# Substitutions in a nanobody directed at a Bauldia PepSY domain-containing protein

The nanobody covers a surface of the PepSY domain-containing protein from Bauldia made up of one face of a helix, the loops flanking it, and a pair of strands with the turn between them. All structures and binding effects described here are computed predictions, not experimental measurements.

Target sequence: MLLAAGPSGLATTAHAAGCLSASEARAAVQSGQAVPLSRMLKAIRQTAGGEVLPSPQLCDAGGRLVYYVSVLARNGKVTRLTVDAASGSILGY

Starting binder: QLQLVESGGGLVQAGGSMRLSCAASRNIEDITMGWHRQAPGKQRELVAKIFLSLINYADSVKGRFTISRDNTKNTVYLQMNSLKVEDTAVYYCAAGEYYNSWDYWGQGTQVTVSS

Predicted complex (target, then binder):
């Protein structure tokens, strides 16, 4: 949706459909709705075989709160892991 | 330790609109809130849930129902438009400490849609 214009006291914060903003993701961790991704970094690196890139996304996927995490493999490919934000379990990639 | 009180239910004609409210006894900004319903002889089903900017709807109500909240009043709303007889149910407000849990429930409010 395009509305950056107009005399709106109803300013809409744009966000990706189904994903939280960075500030909302921090709030979700602070409230205990999401496990901090930092607790899963070793497991993520071991599973994906590479370097965890910054700016993970915290999103709703089918009613489940998940992290999408990008990992740069040694061969230069970027893979995306999905982590259950409530449990910290790696779901797939 | 969280009390939820629904209001706004009643009788409405098919095609009509109705707004439900759920007042919470404390701040709801960082918890998951939702509406469920239970029709006679059926299992309770999730209608809509909201957590921060994340919103989910049951397929049967998409495009007709809107969940929203007012954090300054600790209140969650369900705007129901284009109501159908099959929307007749007791509607429950619920809250969860986790995104997919429902730990606190209201007593429910009856919505009856007549043809």
């Amino acid at each position: 949706m395009l509305l950056a214009a107009g005399p709106s006291g109803l300013a809409t914060t744009a966000h990706a459909a189904g994903c939280l903003s960075a500030s909302e993701a921090r709030a979700a961790v602070q409230s205990g709705q999401a496990v901090p991704l930092s607790r899963m970094l070793k497991a993520i690196r071991q599973t994906a075989g590479g370097e965890v890139l910054p700016s993970p996304q915290l999103c709703d996927a089918g009613g489940r709160l998940v992290y999408y995490v990008s990992v740069l493999a040694r061969n230069g490919k970027v893979t995306r892991l999905t982590v259950d934000a409530a449990s910290g379990s790696i779901l797939g990639y | 330790q969280l009390q939820l009180v629904e209001s706004g239910g009643g009788l409405v004609q098919a095609g009509g609109s109705m707004r439900l409210s759920c007042a919470a006894s404390r701040n709801i900004e960082d918890i998951t809130m939702g509406w469920h319903r239970q029709a006679p002889g059926k299992q309770r089903e999730l209608v809509a849930k909201i957590f921060l900017s994340l919103i989910n709807y049951a397929d049967s109500v998409k495009g007709r129902f809107t969940i929203s909240r007012d954090n300054t009043k600790n209140t969650v709303y369900l705007q129901m438009n284009s109501l159908k007889v099959e929307d007749t149910a007791v509607y429950y407000c619920a809250a969860g400490e986790y995104y997919n849990s429902w730990d606190y429930w209201g007593q429910g409010t009856q919505v009856t849609v007549s043809s």

Numbering is sequential along each chain and follows no antibody scheme. Residues belong to the binder unless marked as the target's. Each variant is made from and compared with the reference, the best design up to that point.

## CDR3 and CDR2 at the loops flanking the helix

E97K reverses the charge of a CDR3 residue whose backbone hydrogen-bonds to target Q33. The predicted effect on binding is favorable, and the substitution is carried forward. K97 makes the same backbone bond, so direct contacts do not explain the gain.

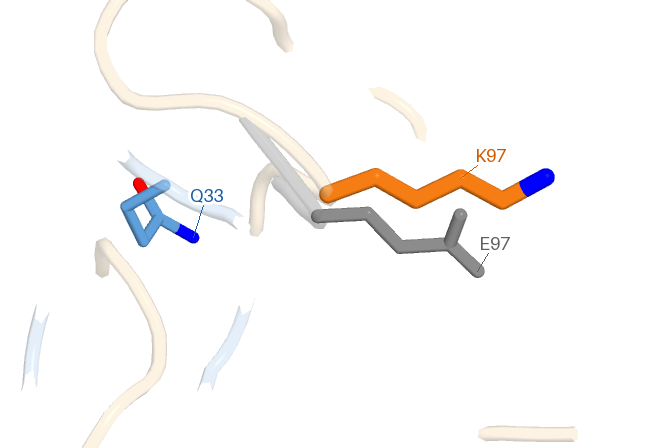
E97K beside target Q33, with the old side chain in gray, the new one in orange and the target in blue. These views use one predicted model apiece and draw its polar contacts as dashes; the description keeps to bonds found in a majority of the models.

L54N replaces a CDR2 leucine that rests against target G18, C19, L20 and D60. Predicted affinity is far lower than that of the reference, and leucine stays. The variant cannot be placed reliably on the target. Asparagine is close to leucine in size, which suggests that a polar amide suits this largely nonpolar patch poorly.

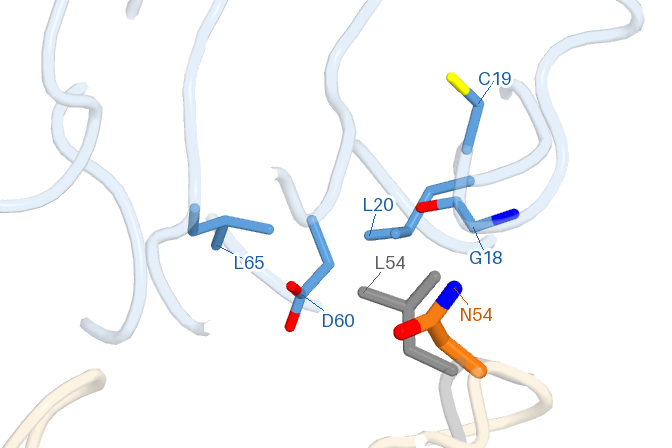
L54N with target G18, C19, L20, D60 and L65.

Y98G removes a CDR3 ring from a position that only grazes target G32 and Q33. This binder is expected to bind more tightly and becomes the reference. G98 still brushes target Q33, and K49 gains packing against target G63. Two hydrogen bonds seen in the starting design are also regained, from G96 to target Q33 and from N100 to target G63. Glycine may let the loop settle more comfortably.

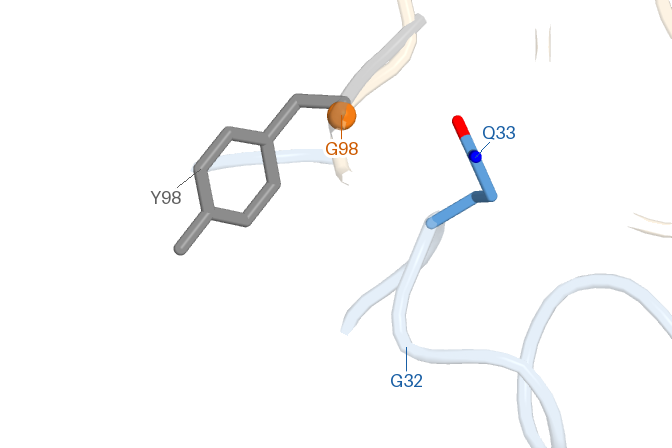
Y98G with target G32 and Q33.

## CDR1 and CDR2 around the helix

T32R lengthens a CDR1 residue that hydrogen-bonds to target Q33. The modelled interface becomes much weaker, and threonine is retained. R32 makes only marginal contact with that glutamine, while K49 loses its packing against target G63, and Y99 against target D60 and G63. The long, charged side chain probably disturbs the seating of its neighbors.

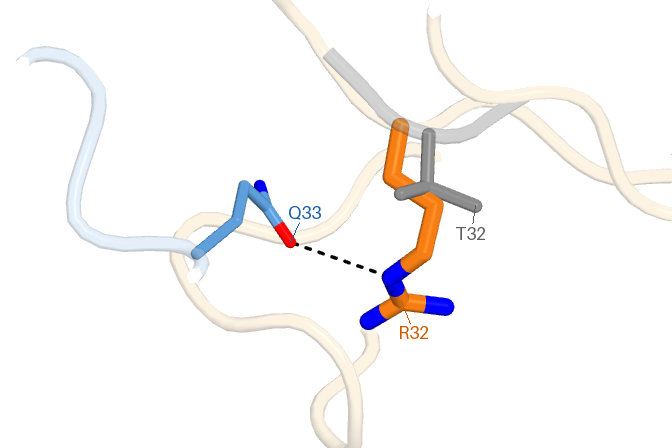
T32R beside target Q33.

L52N alters a CDR2 leucine lying against target L20 and E24. The substitution is expected to lower affinity and is not kept. N52 still meets target E24 but no longer target L20, so the loss of a hydrophobic contact between two leucines is the likely cost.

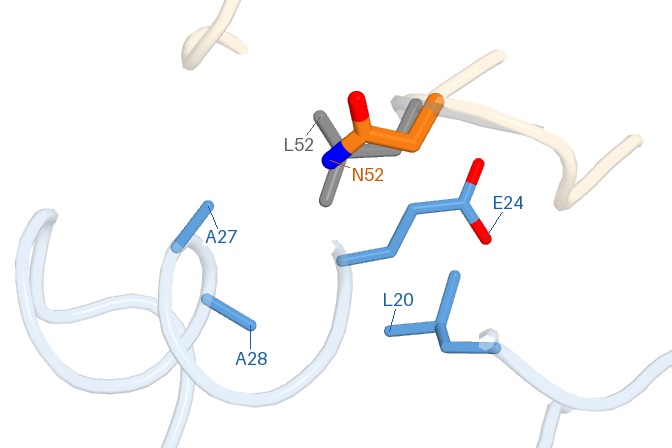
L52N with target L20, E24, A27 and A28.

L54M puts a flexible, unbranched chain in place of the leucine contacting target G18, C19, L20 and D60. The computed effect is strongly unfavorable, and the reference stands. M54 reaches target L65 but gives up target C19, and K49 no longer packs against target G63. Hydrophobicity alone appears insufficient here.

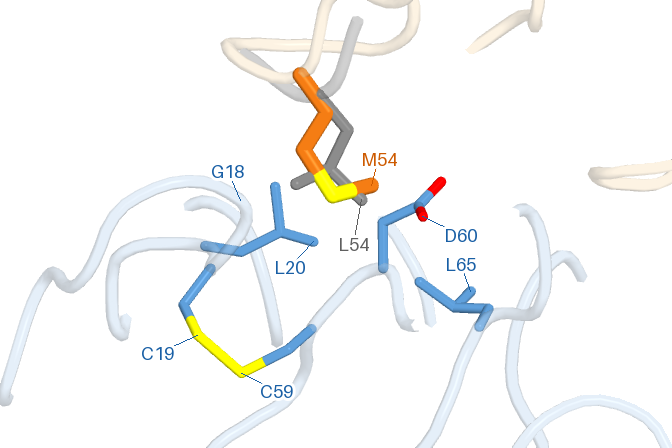
L54M with target G18, C19, L20, C59, D60 and L65.

L54W introduces an indole at the same leucine, over target G18, C19, L20 and D60. Relative to the reference, predicted affinity is far lower, and the variant is set aside. No dependable binding arrangement emerges. The ring may be too bulky, although there are no contacts to confirm this.

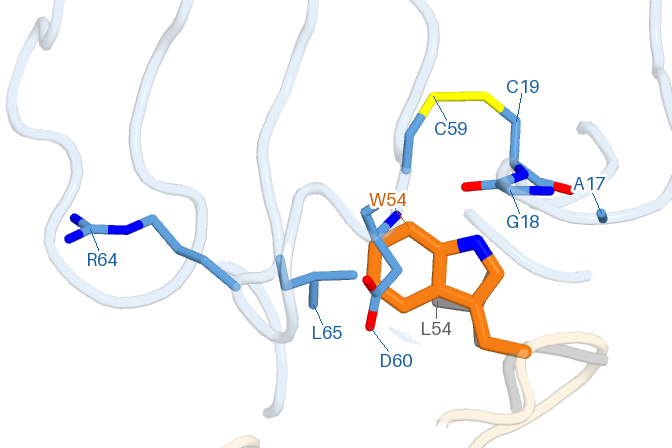
L54W laid onto the earlier design's pose, with target A17, G18, C19, C59, D60, R64 and L65.

## CDR3 at the strands and turn

Y99I replaces a tyrosine that lies against target D60, G63, R64 and L65, hydrogen-bonds to that aspartate, and bonds through its backbone to target Q33. The variant is predicted to bind much less tightly and is dropped. Only the packing against target L65 survives. A short, branched side chain seems unable to span the surface that the ring covers.

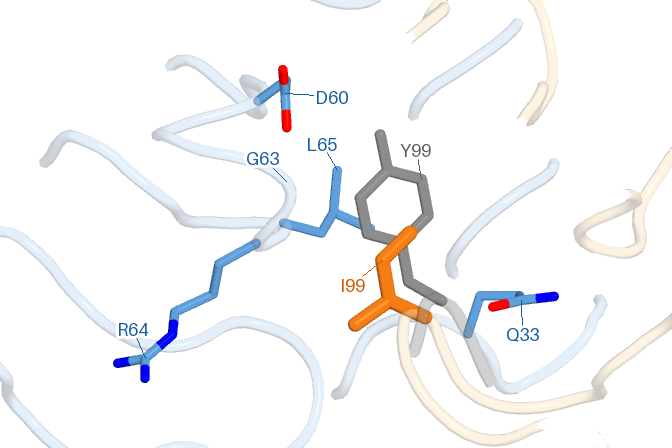
Y99I with target Q33, D60, G63, R64 and L65.

Y99F removes only the hydroxyl of this tyrosine, its hydrogen-bonding link to target D60. The modelled interface becomes weaker, so tyrosine remains. F99 preserves the ring packing and the backbone bond but loses that link. Elsewhere, D30 gains a backbone bond to target S31, and K49 loses packing against target G63. The two variants at this position suggest that ring and hydroxyl both contribute.

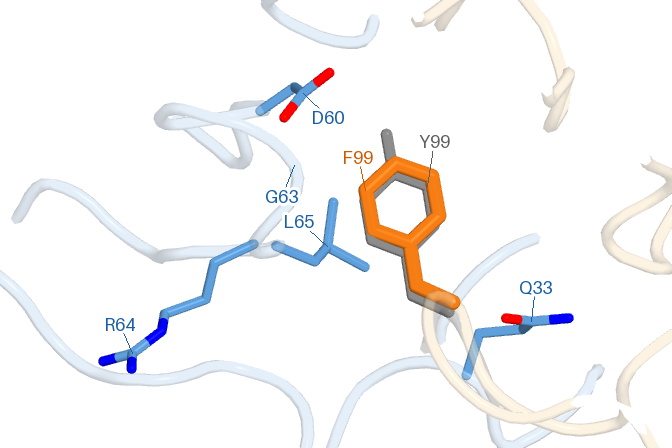
Y99F with target Q33, D60, G63, R64 and L65.

## The surroundings of target Q33

F51R exchanges a CDR2 ring packed against target A28 and Q33 for a charged chain. It is expected to reduce affinity sharply and is not adopted. R51 hydrogen-bonds to target S31 and Q33, but the binder shifts. Packing against target A28 is lost, D30 leaves target S31, and both G96 and Y99 lose their backbone bonds to target Q33. The new bonds apparently fail to repay this disruption.

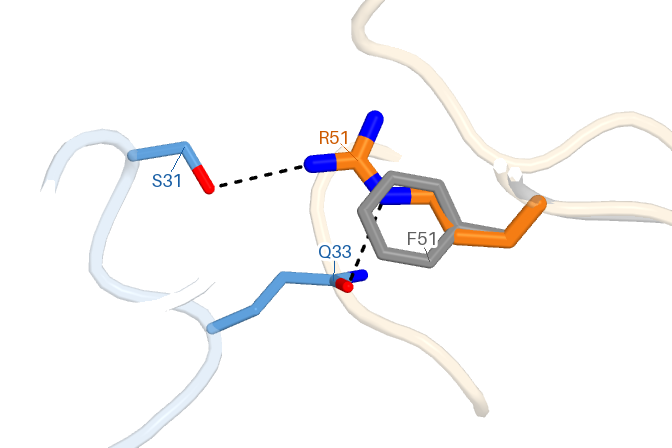
F51R with target S31 and Q33, the old binder laid onto the new pose.

G96L adds a side chain to a CDR3 glycine whose backbone bonds to target Q33. The prediction is strongly unfavorable, and glycine is kept. L96 scarcely reaches the glutamine. Y99 loses its backbone bond to target Q33 and its packing against target D60, and N100 loses its bond to target G63. The added bulk plausibly distorts the loop.

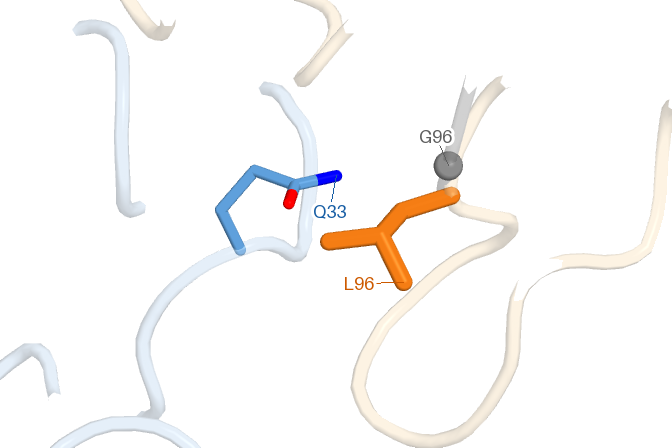
G96L beside target Q33.

G96T places a small polar side chain on that same glycine, next to target Q33. Computed affinity is far below that of the reference, which is unchanged. T96 keeps its backbone bond and D30 gains one to target S31, but Y99 again loses its bond to target Q33. The loop may need the small size or conformational freedom of glycine.

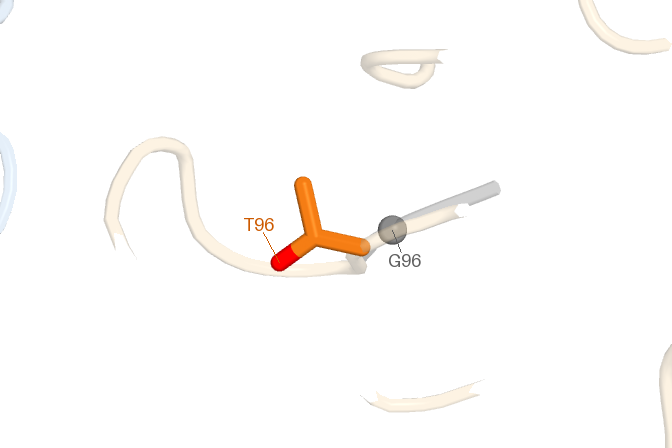
G96T, with no target residue close enough to be drawn.

## The CDR2 face and adjoining CDR1

I55T changes a CDR2 residue that has no persistent contact with the target. The variant is predicted to bind more tightly and becomes the reference. T55 likewise makes no lasting contact, so the interface offers no direct explanation. An effect on loop conformation is possible.

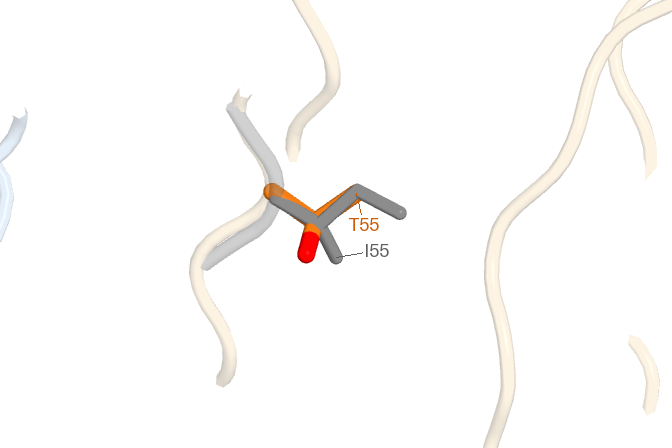
I55T, with no target residue near enough to be shown.

F51L substitutes a smaller hydrophobic side chain for the ring against target A28 and Q33. The modelled interface is about as strong as before, and phenylalanine stays. L51 packs only against target Q33, but L52 picks up target A27 and A28, and D30 gains a backbone bond to target S31. These neighbors may compensate for the missing ring.

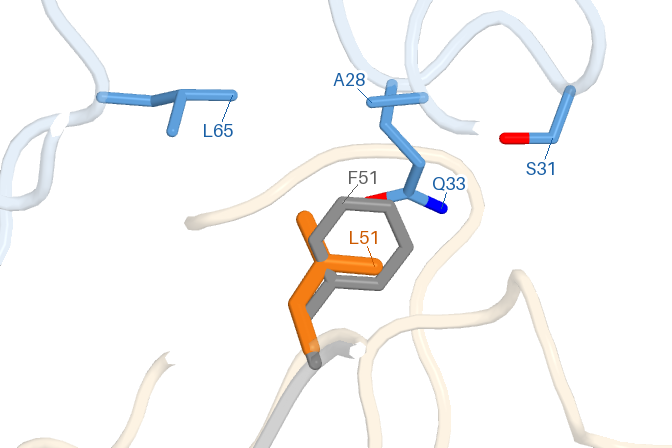
F51L with target A28, S31, Q33 and L65.

D30H replaces the CDR1 aspartate that leans on target S31. Affinity is expected to remain about the same, and the substitution is not carried forward. H30 only skims target A27, S31 and Q33, suggesting that the original packing contributes little.

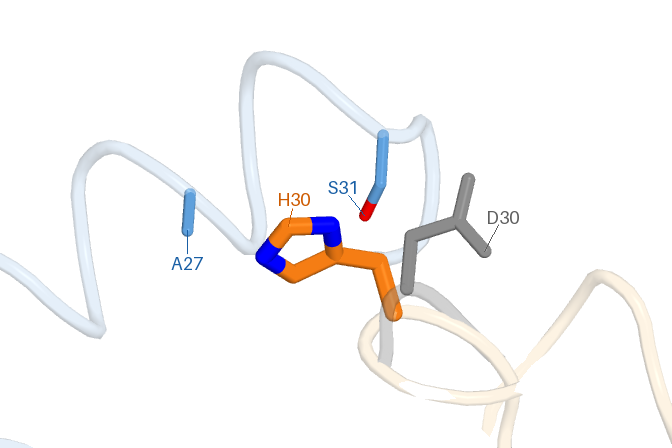
D30H with target A27 and S31.

D30G removes the side chain of the same aspartate beside target S31. The predicted effect is roughly neutral, and the reference is retained. G30 forms a backbone hydrogen bond to target Q33 in place of the earlier packing, consistent with a tolerant position.

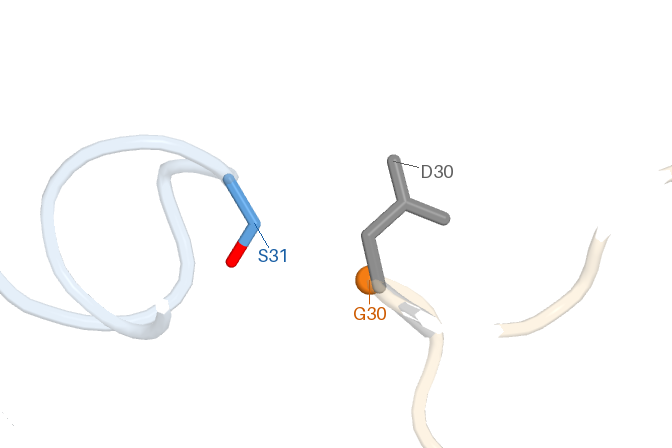
D30G beside target S31.

L54F sets a phenyl ring where leucine meets target G18, C19, L20 and D60. Predicted affinity is far lower than for the reference, and leucine is kept. F54 holds those contacts and adds target C59 and L65, while K49 loses packing against target G63. Taken with the other variants here, this suggests that the shape of leucine matters more than the breadth of contact.

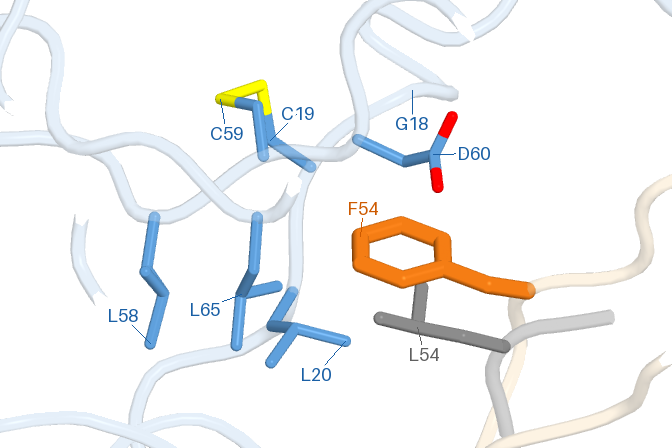
L54F with target G18, C19, L20, L58, C59, D60 and L65.

## The interface as a whole

The best design carries I55T/E97K/Y98G. It is predicted to bind far better than the starting binder, and its interface is modelled with confidence.

Final binder: QLQLVESGGGLVQAGGSMRLSCAASRNIEDITMGWHRQAPGKQRELVAKIFLSLTNYADSVKGRFTISRDNTKNTVYLQMNSLKVEDTAVYYCAAGKGYNSWDYWGQGTQVTVSS

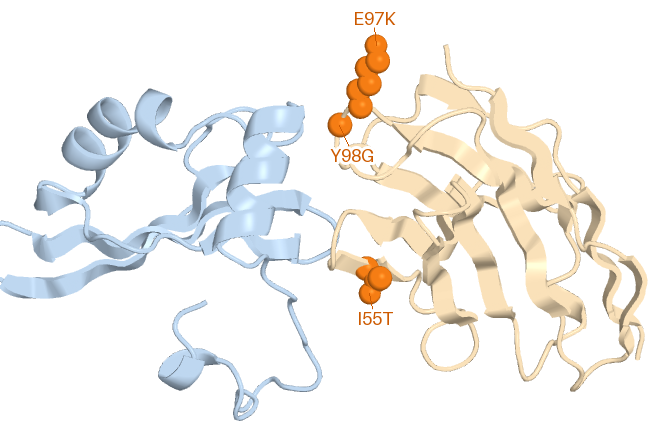
The final complex, with the target in pale blue, the binder in pale orange and the side chains that differ from the start as orange spheres.

The predictions favor a binder with leucine at 54 against target G18, C19, L20 and D60, leucine at 52 against target L20, and tyrosine at 99 to cover the turn and bond to target D60. Around target Q33, they favor threonine over arginine at 32, a hydrophobic phenylalanine or leucine at 51, and glycine at 96, which appears to preserve the backbone bonds of CDR3. Hydrogen bonds from S53 to target E24, N56 to target D60, and K49 and N100 to the backbone of target G63 complete the interface, although no variant replaces these residues.

Threonine at 55, lysine at 97 and glycine at 98 are preferred despite little or no side-chain contact with the target, and position 30 accepts aspartate, histidine or glycine. The predictions argue against asparagine at 52 or 54, methionine or aromatic rings at 54, arginine at 32 or 51, added bulk at 96, and loss of either the ring or the hydroxyl at 99.